Designing a minibinder against a bacterial pyrimidine/purine nucleoside phosphorylase

The target is a bacterial pyrimidine/purine nucleoside phosphorylase: MSSFPIQFTGVTVTAKANVYFDGNVVSHIVAFPDGTRKTLGLIRPGSYHFGTSAAERMEIVAGSCRVTLDREIVTNEYAAGSHFDVPAHSGFTIEVKEGITEYICSYLS

Our starting minibinder is: GLEEDEAMAKVYNKIYEIKKNLGLSNEEYLKFAQKFFKEFYRERKERKVKKKGYEKLMKEILKKLLKELLAQ

Folding the sequences together gives this model.
């Protein structure tokens, strides 16, 4: 369990954001010295689908969301301090009902 | 795996436009996106498509899937 606040040091952040879904999802790539990458993102209210190539971990930093994995019927809720994993070659649907949900996406290769 | 990068963001945004252009419900859009990205990532890997080829691949898969969707 991470203590507060979650911080990355010694990293390179690409200043130009990736902007999705008419601006409702925005993220930045964070590169680590060991060559791995994560993304930090913000999600405004709405329902969105993301596909996966590699397996991913989605850590929720702030807010909450409802998530249905492509291979499952069950929708689970996640709040700050929780996470969900998505298999490779799959995907997930994420719904944010209000406010802004913030996440860290890591790749589980 | 996912390059949440500019090339992929363009693909996601074009697929999102389908929802608006065809007046799809959230459920219809999400099913369509799920099918599209499953096929897109598979073909990208199998054909070793580089970032500058994403738009062409996307259009190819969209043409197929939209034909199937509109035939229903």
């Amino acid at each position: 369990m991470s203590s507060f606040p979650i911080q990355f040091t010694g990293v390179t952040v690409t200043a130009k954001a990736n902007v999705y879904f008419d601006g409702n999802v925005v993220s930045h790539i964070v590169a680590f010295p060991d060559g791995t990458r994560k993304t930090l993102g913000l999600i405004r209210p709405g329902s969105y689908h993301f596909g996966t190539s590699a397996a991913e971990r989605m850590e929720i930093v702030a807010g909450s969301c409802r998530v249905t994995l492509d291979r499952e019927i069950v929708t689970n809720e996640y709040a700050a301090g929780s996470h969900f994993d998505v298999p490779a070659h799959s995907g997930f649907t994420i719904e944010v009902k209000e406010g802004i949900t913030e996440y860290i996406c890591s790749y589980l290769s | 795996g996912l390059e949440e990068d500019e090339a992929m963001a363009k693909v996601y945004n074009k697929i999102y436009e389908i929802k608006k252009n065809l007046g799809l419900s959230n459920e219809e859009y999400l099913k369509f996106a799920q099918k599209f990205f499953k096929e897109f990532y598979r073909e990208r890997k199998e054909r070793k498509v580089k970032k500058k080829g994403y738009e062409k691949l996307m259009k190819e898969i969209l043409k197929k899937l939209l034909k199937e969707l509109l035939a229903q």

All structures and binding effects here are predictions from computer-generated interfaces; none is measured.

Design 1. For the N13E+Q34R variant, the interface is predicted to bind far worse than that of our incumbent, the starting design. On the binder's first helix, N13 hydrogen-bonds to the backbone of target V19 and F21 and rests on target Y20; glutamate keeps no steady contact. On the second helix, R34 trades glutamine's hydrogen bonds with target D70 for a salt bridge to it and a hydrogen bond to target T93. The lost amide seems the likelier cost, since glutamate cannot donate to a backbone carbonyl.

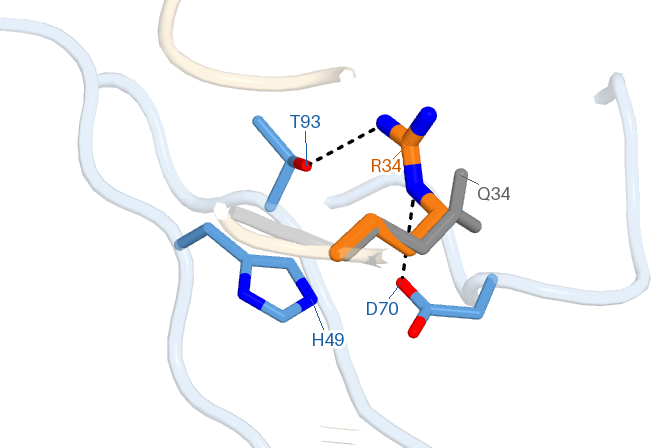
Q34R beside target H49, D70 and T93, with the old side chain gray, the new one orange and target residues blue. Here and below, any dashes link polar atoms that lie close in one sampled model; the text follows the consensus of the predictions, so the two can differ.

Design 2. The complex bearing Q34M+R44K is likely looser than with the incumbent. Methionine still lies against target H49 and D70, but cannot replace glutamine's hydrogen bonds to D70. Binder R44 only grazes target S53, and lysine finds no steady partner. We might infer that the D70 loop prefers a polar neighbor.

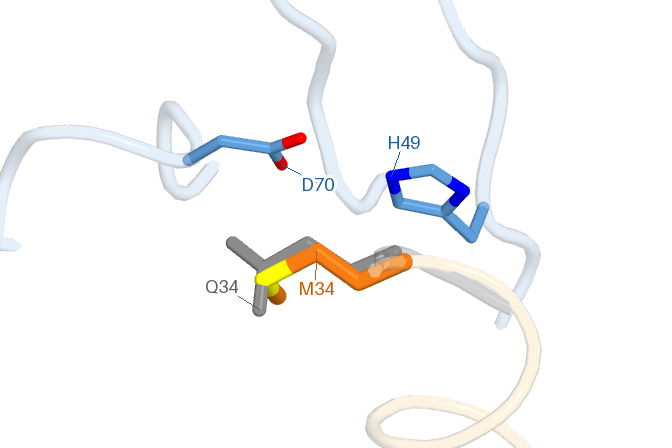
Q34M with target H49 and D70.

Design 3. Next is Y12K+F37L, predicted to be a much looser binder than the incumbent. Binder Y12 nestles among target Y20, F21 and F50 and hydrogen-bonds to the backbone of target G51; lysine keeps only F21 and F50. Binder L37 still meets target H49 and adds G51. The whole pose shifts, and binder N13 loses target V19, so blame is hard to assign.

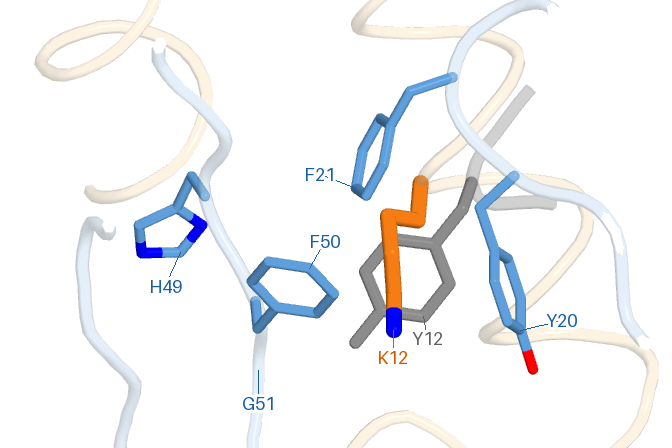
Y12K with target Y20, F21, H49, F50 and G51.

Design 4. What G1Q+A9P produces is weaker predicted binding. At the binder's tip, glutamine reaches target Y107, whereas glycine hardly touches anything. Proline keeps alanine's contact with target Y20 and adds target N18. These added contacts don't explain a loss, though proline, lacking a backbone NH, may strain the first helix.

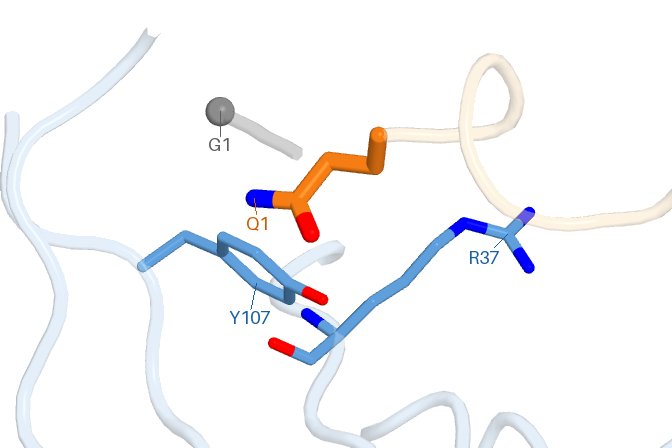
G1Q with target R37 and Y107, the old binder overlaid on the new pose.

Design 5. With L2I+E4A, predicted binding goes down. Binder I2 keeps leucine's backbone hydrogen bond to target Y107, adds one to target E56, and settles against target Y20 and F50. Binder A4 still touches target T39 and adds target I29, but the backbone hydrogen bond from position 4 to target N18 disappears. This reshuffling offers no clear cause.

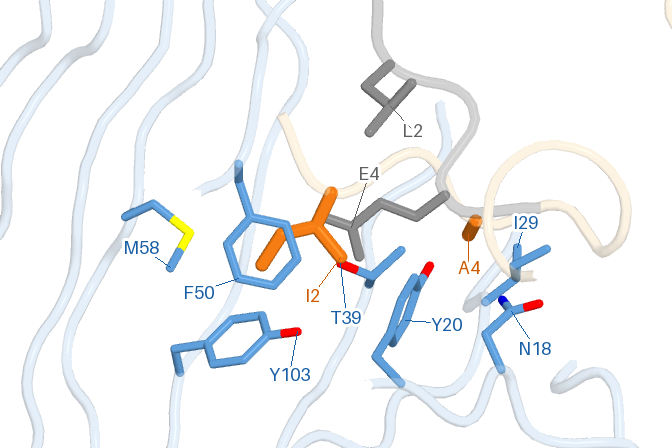
L2I+E4A with target N18, Y20, I29, T39, F50, M58 and Y103, the old binder overlaid on the new pose.

Design 6. We assess K20D+L30V, and the predicted verdict is a large loss. Binder K20 forms a salt bridge with target D22; aspartate breaks it and brings like charges near each other. Binder L30 lies across target S47, Y48, H49 and T93, while the shorter valine only brushes H49 and T93. Binder Q34 also loses its bond to the backbone of target D70. Either mutation could be costly.

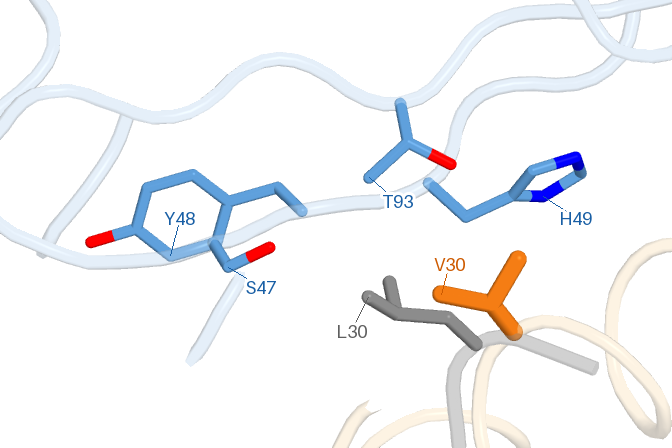
L30V with target S47, Y48, H49 and T93.

Design 7. For the Q34R+Y41N variant, the interface is predicted to bind better. Binder Y41 leans on target G51 and T52; asparagine instead sits against target H89 and hydrogen-bonds to the backbone of H89 and S90, a job that suits a small amide. Binder R34 lies against target D70. We carry both mutations into the new incumbent. Since Q34R also appears in design 1, suspicion there falls further on N13E.

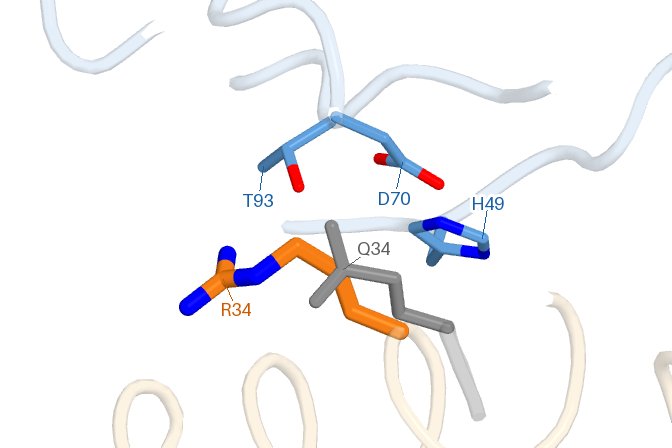
Q34R with target H49, D70 and T93.

Design 8. The complex bearing Y29A+L30V is likely looser than with the new incumbent. On the second helix, binder Y29 rests on target Y48 and hydrogen-bonds to the backbone of target H49; alanine does neither. Valine keeps target T93 and exchanges H49 for S47 and Y48. Farther away, the binder's K20 salt bridge and N13's bond to target F21 vanish. Losing the tyrosine plausibly matters, but valine may contribute.

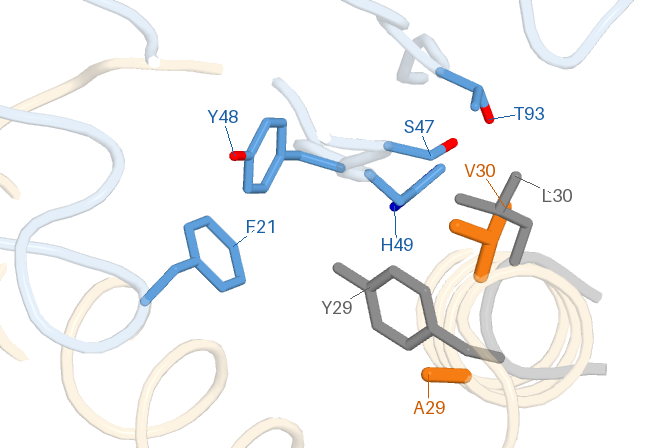
Y29A+L30V with target F21, S47, Y48, H49 and T93.

Design 9. Now comes A9V+K20I, a looser binder than the incumbent by prediction. Valine keeps alanine's contact with target Y20 and adds target N18, while isoleucine loses all steady contact, including the salt bridge to target D22. As in design 6, the lost charge pair is a reasonable suspect, although branched valine is also less comfortable in a helix than alanine.

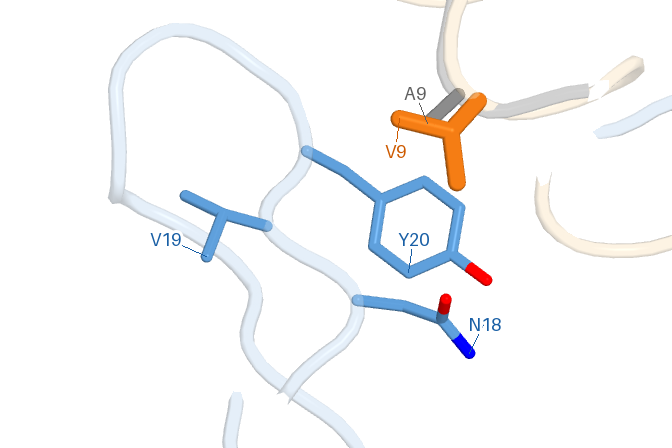
A9V with target N18, V19 and Y20.

Design 10. What D5S+N41S produces is weaker computed binding. The backbone of binder D5 hydrogen-bonds to target Y20, whereas serine only skims target N18 and Y20. Binder S41 gives up asparagine's hydrogen bonds to the backbone of target H89 and S90, probably because it is too short to reach. Both sites lose their grip.

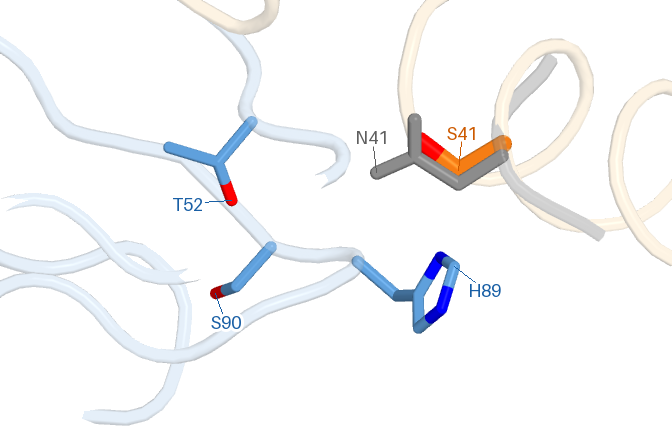
N41S with target T52, H89 and S90.

Design 11. With E4F+A33N, predicted binding drops sharply. In the incumbent, binder E4 hydrogen-bonds to target S27, T39 and Y103; phenylalanine has no polar group to offer and ends up against target S53. Binder N33 keeps alanine's contact with target H49 and adds a bond to its backbone, but binder N26 and Y29 come off target S47 and Y48. The cost may be lost polar contacts, crowding at 33, or both.

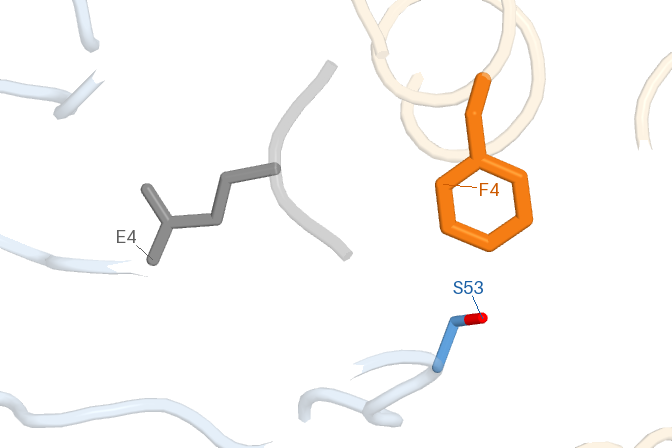
E4F with target S53, the old binder overlaid on the new pose.

Design 12. We assess G1L+E3Q, and the predicted verdict is neutral. Unlike glycine, binder L1 tucks against target F50 and Y103, and its backbone bonds to target E56. Binder position 3 moves from target S53 to target I29. The extra contacts bring no clear benefit, perhaps because the tip is mobile, and the incumbent stays.

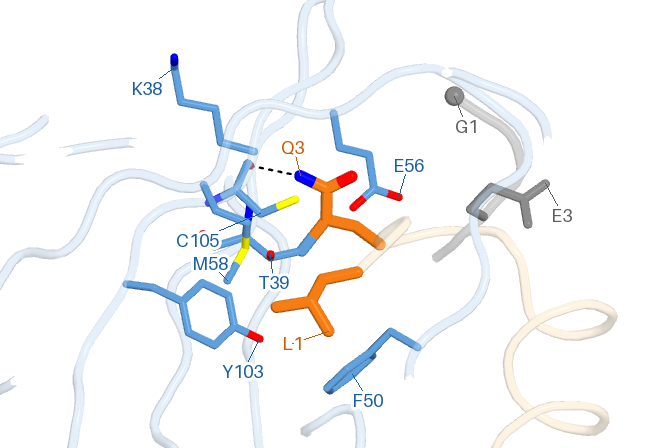
G1L+E3Q with target K38, T39, F50, E56, M58, Y103 and C105, the old binder overlaid on the new pose.

Design 13. For the D5E+Y12D variant, the interface is predicted to bind better. Binder E5 exchanges a backbone bond to target Y20 for contact with target Y107. Binder D12 also gives up Y20, but keeps target F21, F50 and the hydrogen bond to the G51 backbone. So the ring is dispensable, and that bond, which lysine loses in design 3, may matter more. Binder R44 also gains a hydrogen bond to target H89. This pair becomes part of the incumbent.

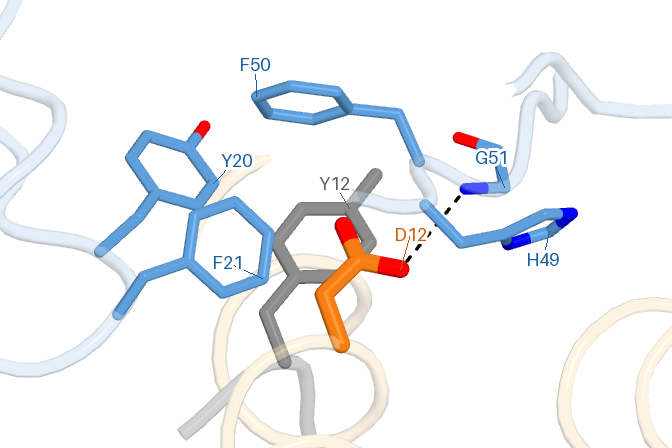
Y12D with target Y20, F21, H49, F50 and G51.

Design 14. The complex bearing A9S+R44H is likely about as tight as with the incumbent, which we keep. Serine, nearly as small as alanine, still fits against target Y20. Histidine loses arginine's hydrogen bond to target H89, and binder R34 lets go of the backbone of target L69 and E72. Those bonds may be minor, or offset by a new salt bridge from binder E5 to target R37.

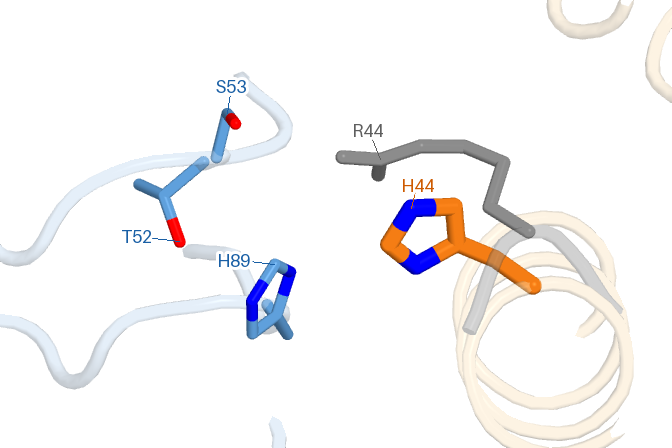
R44H with target T52, S53 and H89.

Design 15. Here we evaluate M8Y+L30I, predicted to be a tighter binder than the incumbent. On the first helix, methionine covers target G51 and S53; tyrosine adds T52, its flat ring plausibly suiting the backbone exposed at glycine. Binder I30 touches target T93 just as leucine does. Binder E5 leaves target Y107 and pairs with target R37, while binder N13 and N41 lose their bonds to target V19 and S90, respectively. We cannot divide the credit, and both mutations join the incumbent.

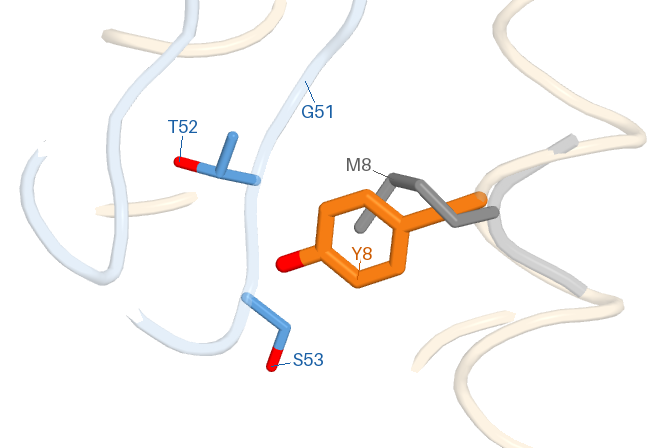
M8Y with target G51, T52 and S53.

Design 16. What R34N+N41Q produces is far weaker predicted binding. In the incumbent, binder R34 forms a salt bridge with target D70 and hydrogen-bonds to the backbone of target L69, D70 and E72, while binder N41 holds target H89. The variant cannot be placed reliably, so its contacts are unknown. Asparagine lacks arginine's reach and charge, and glutamine may overshoot at 41, but this is conjecture.

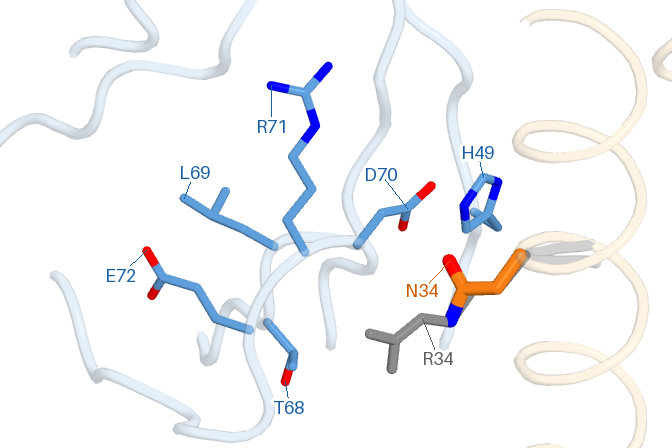
R34N with target H49, T68, L69, D70, R71 and E72, the variant overlaid on the earlier design's pose.

Design 17. With I30Q+R44K, predicted binding stays about where it is. Glutamine touches target T93 as isoleucine does, so position 30 apparently need not be hydrophobic. Lysine keeps arginine's hydrogen bond to target H89, though not its close packing. That tolerance also points toward Q34M as the cost in design 2. The incumbent stays.

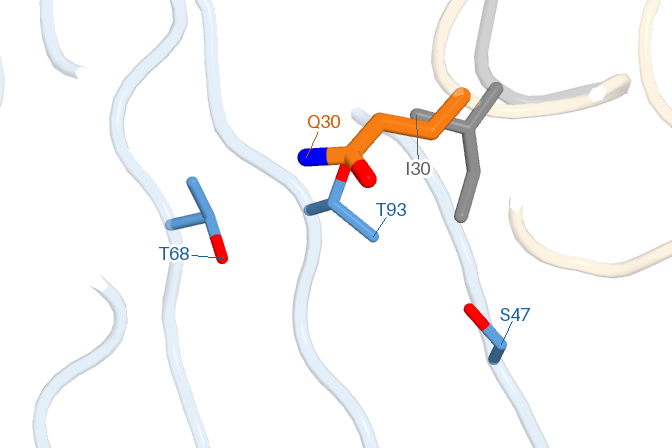
I30Q with target S47, T68 and T93.

The best overall is design 15, which carries D5E+M8Y+Y12D+L30I+Q34R+Y41N and is predicted to bind far better than the start, with a confidently modelled interface: GLEEEEAYAKVDNKIYEIKKNLGLSNEEYIKFARKFFKEFNRERKERKVKKKGYEKLMKEILKKLLKELLAQ

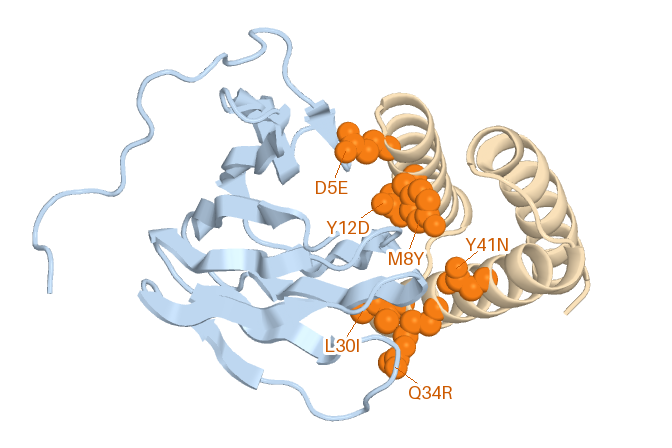
The whole final complex, with the target pale blue, the binder pale orange and side chains that differ from the start as orange spheres.

So what does this target want? Mutations always come in pairs here, so each preference is an inference. On the binder's first helix, the predictions favor tyrosine at 8 over target G51 to S53, a small residue at 9 against target Y20, aspartate at 12 bonding to the target G51 backbone, and asparagine at 13 bonding to the target F21 backbone. They also favor keeping E4, and pairing binder E5 with target R37 and binder K20 with target D22.

On the second helix, they favor tyrosine at 29 against target Y48 and H49, alanine at 33 and phenylalanine at 37 over target H49, arginine at 34 for the target's D70 loop, and asparagine at 41 for the target H89 backbone. Position 30 accepts leucine, isoleucine or glutamine beside target T93, and position 44 accepts arginine, lysine or histidine.

The predictions argue against proline or valine at 9, lysine at 12, glutamate at 13, valine at 30, and methionine or asparagine at 34, and against replacing E4, K20, Y29 or N41. Extra contacts at the binder's tip earn no predicted gain. What the predictions favor most consistently is side chains of the right reach to meet the target's exposed backbone and complement its charges.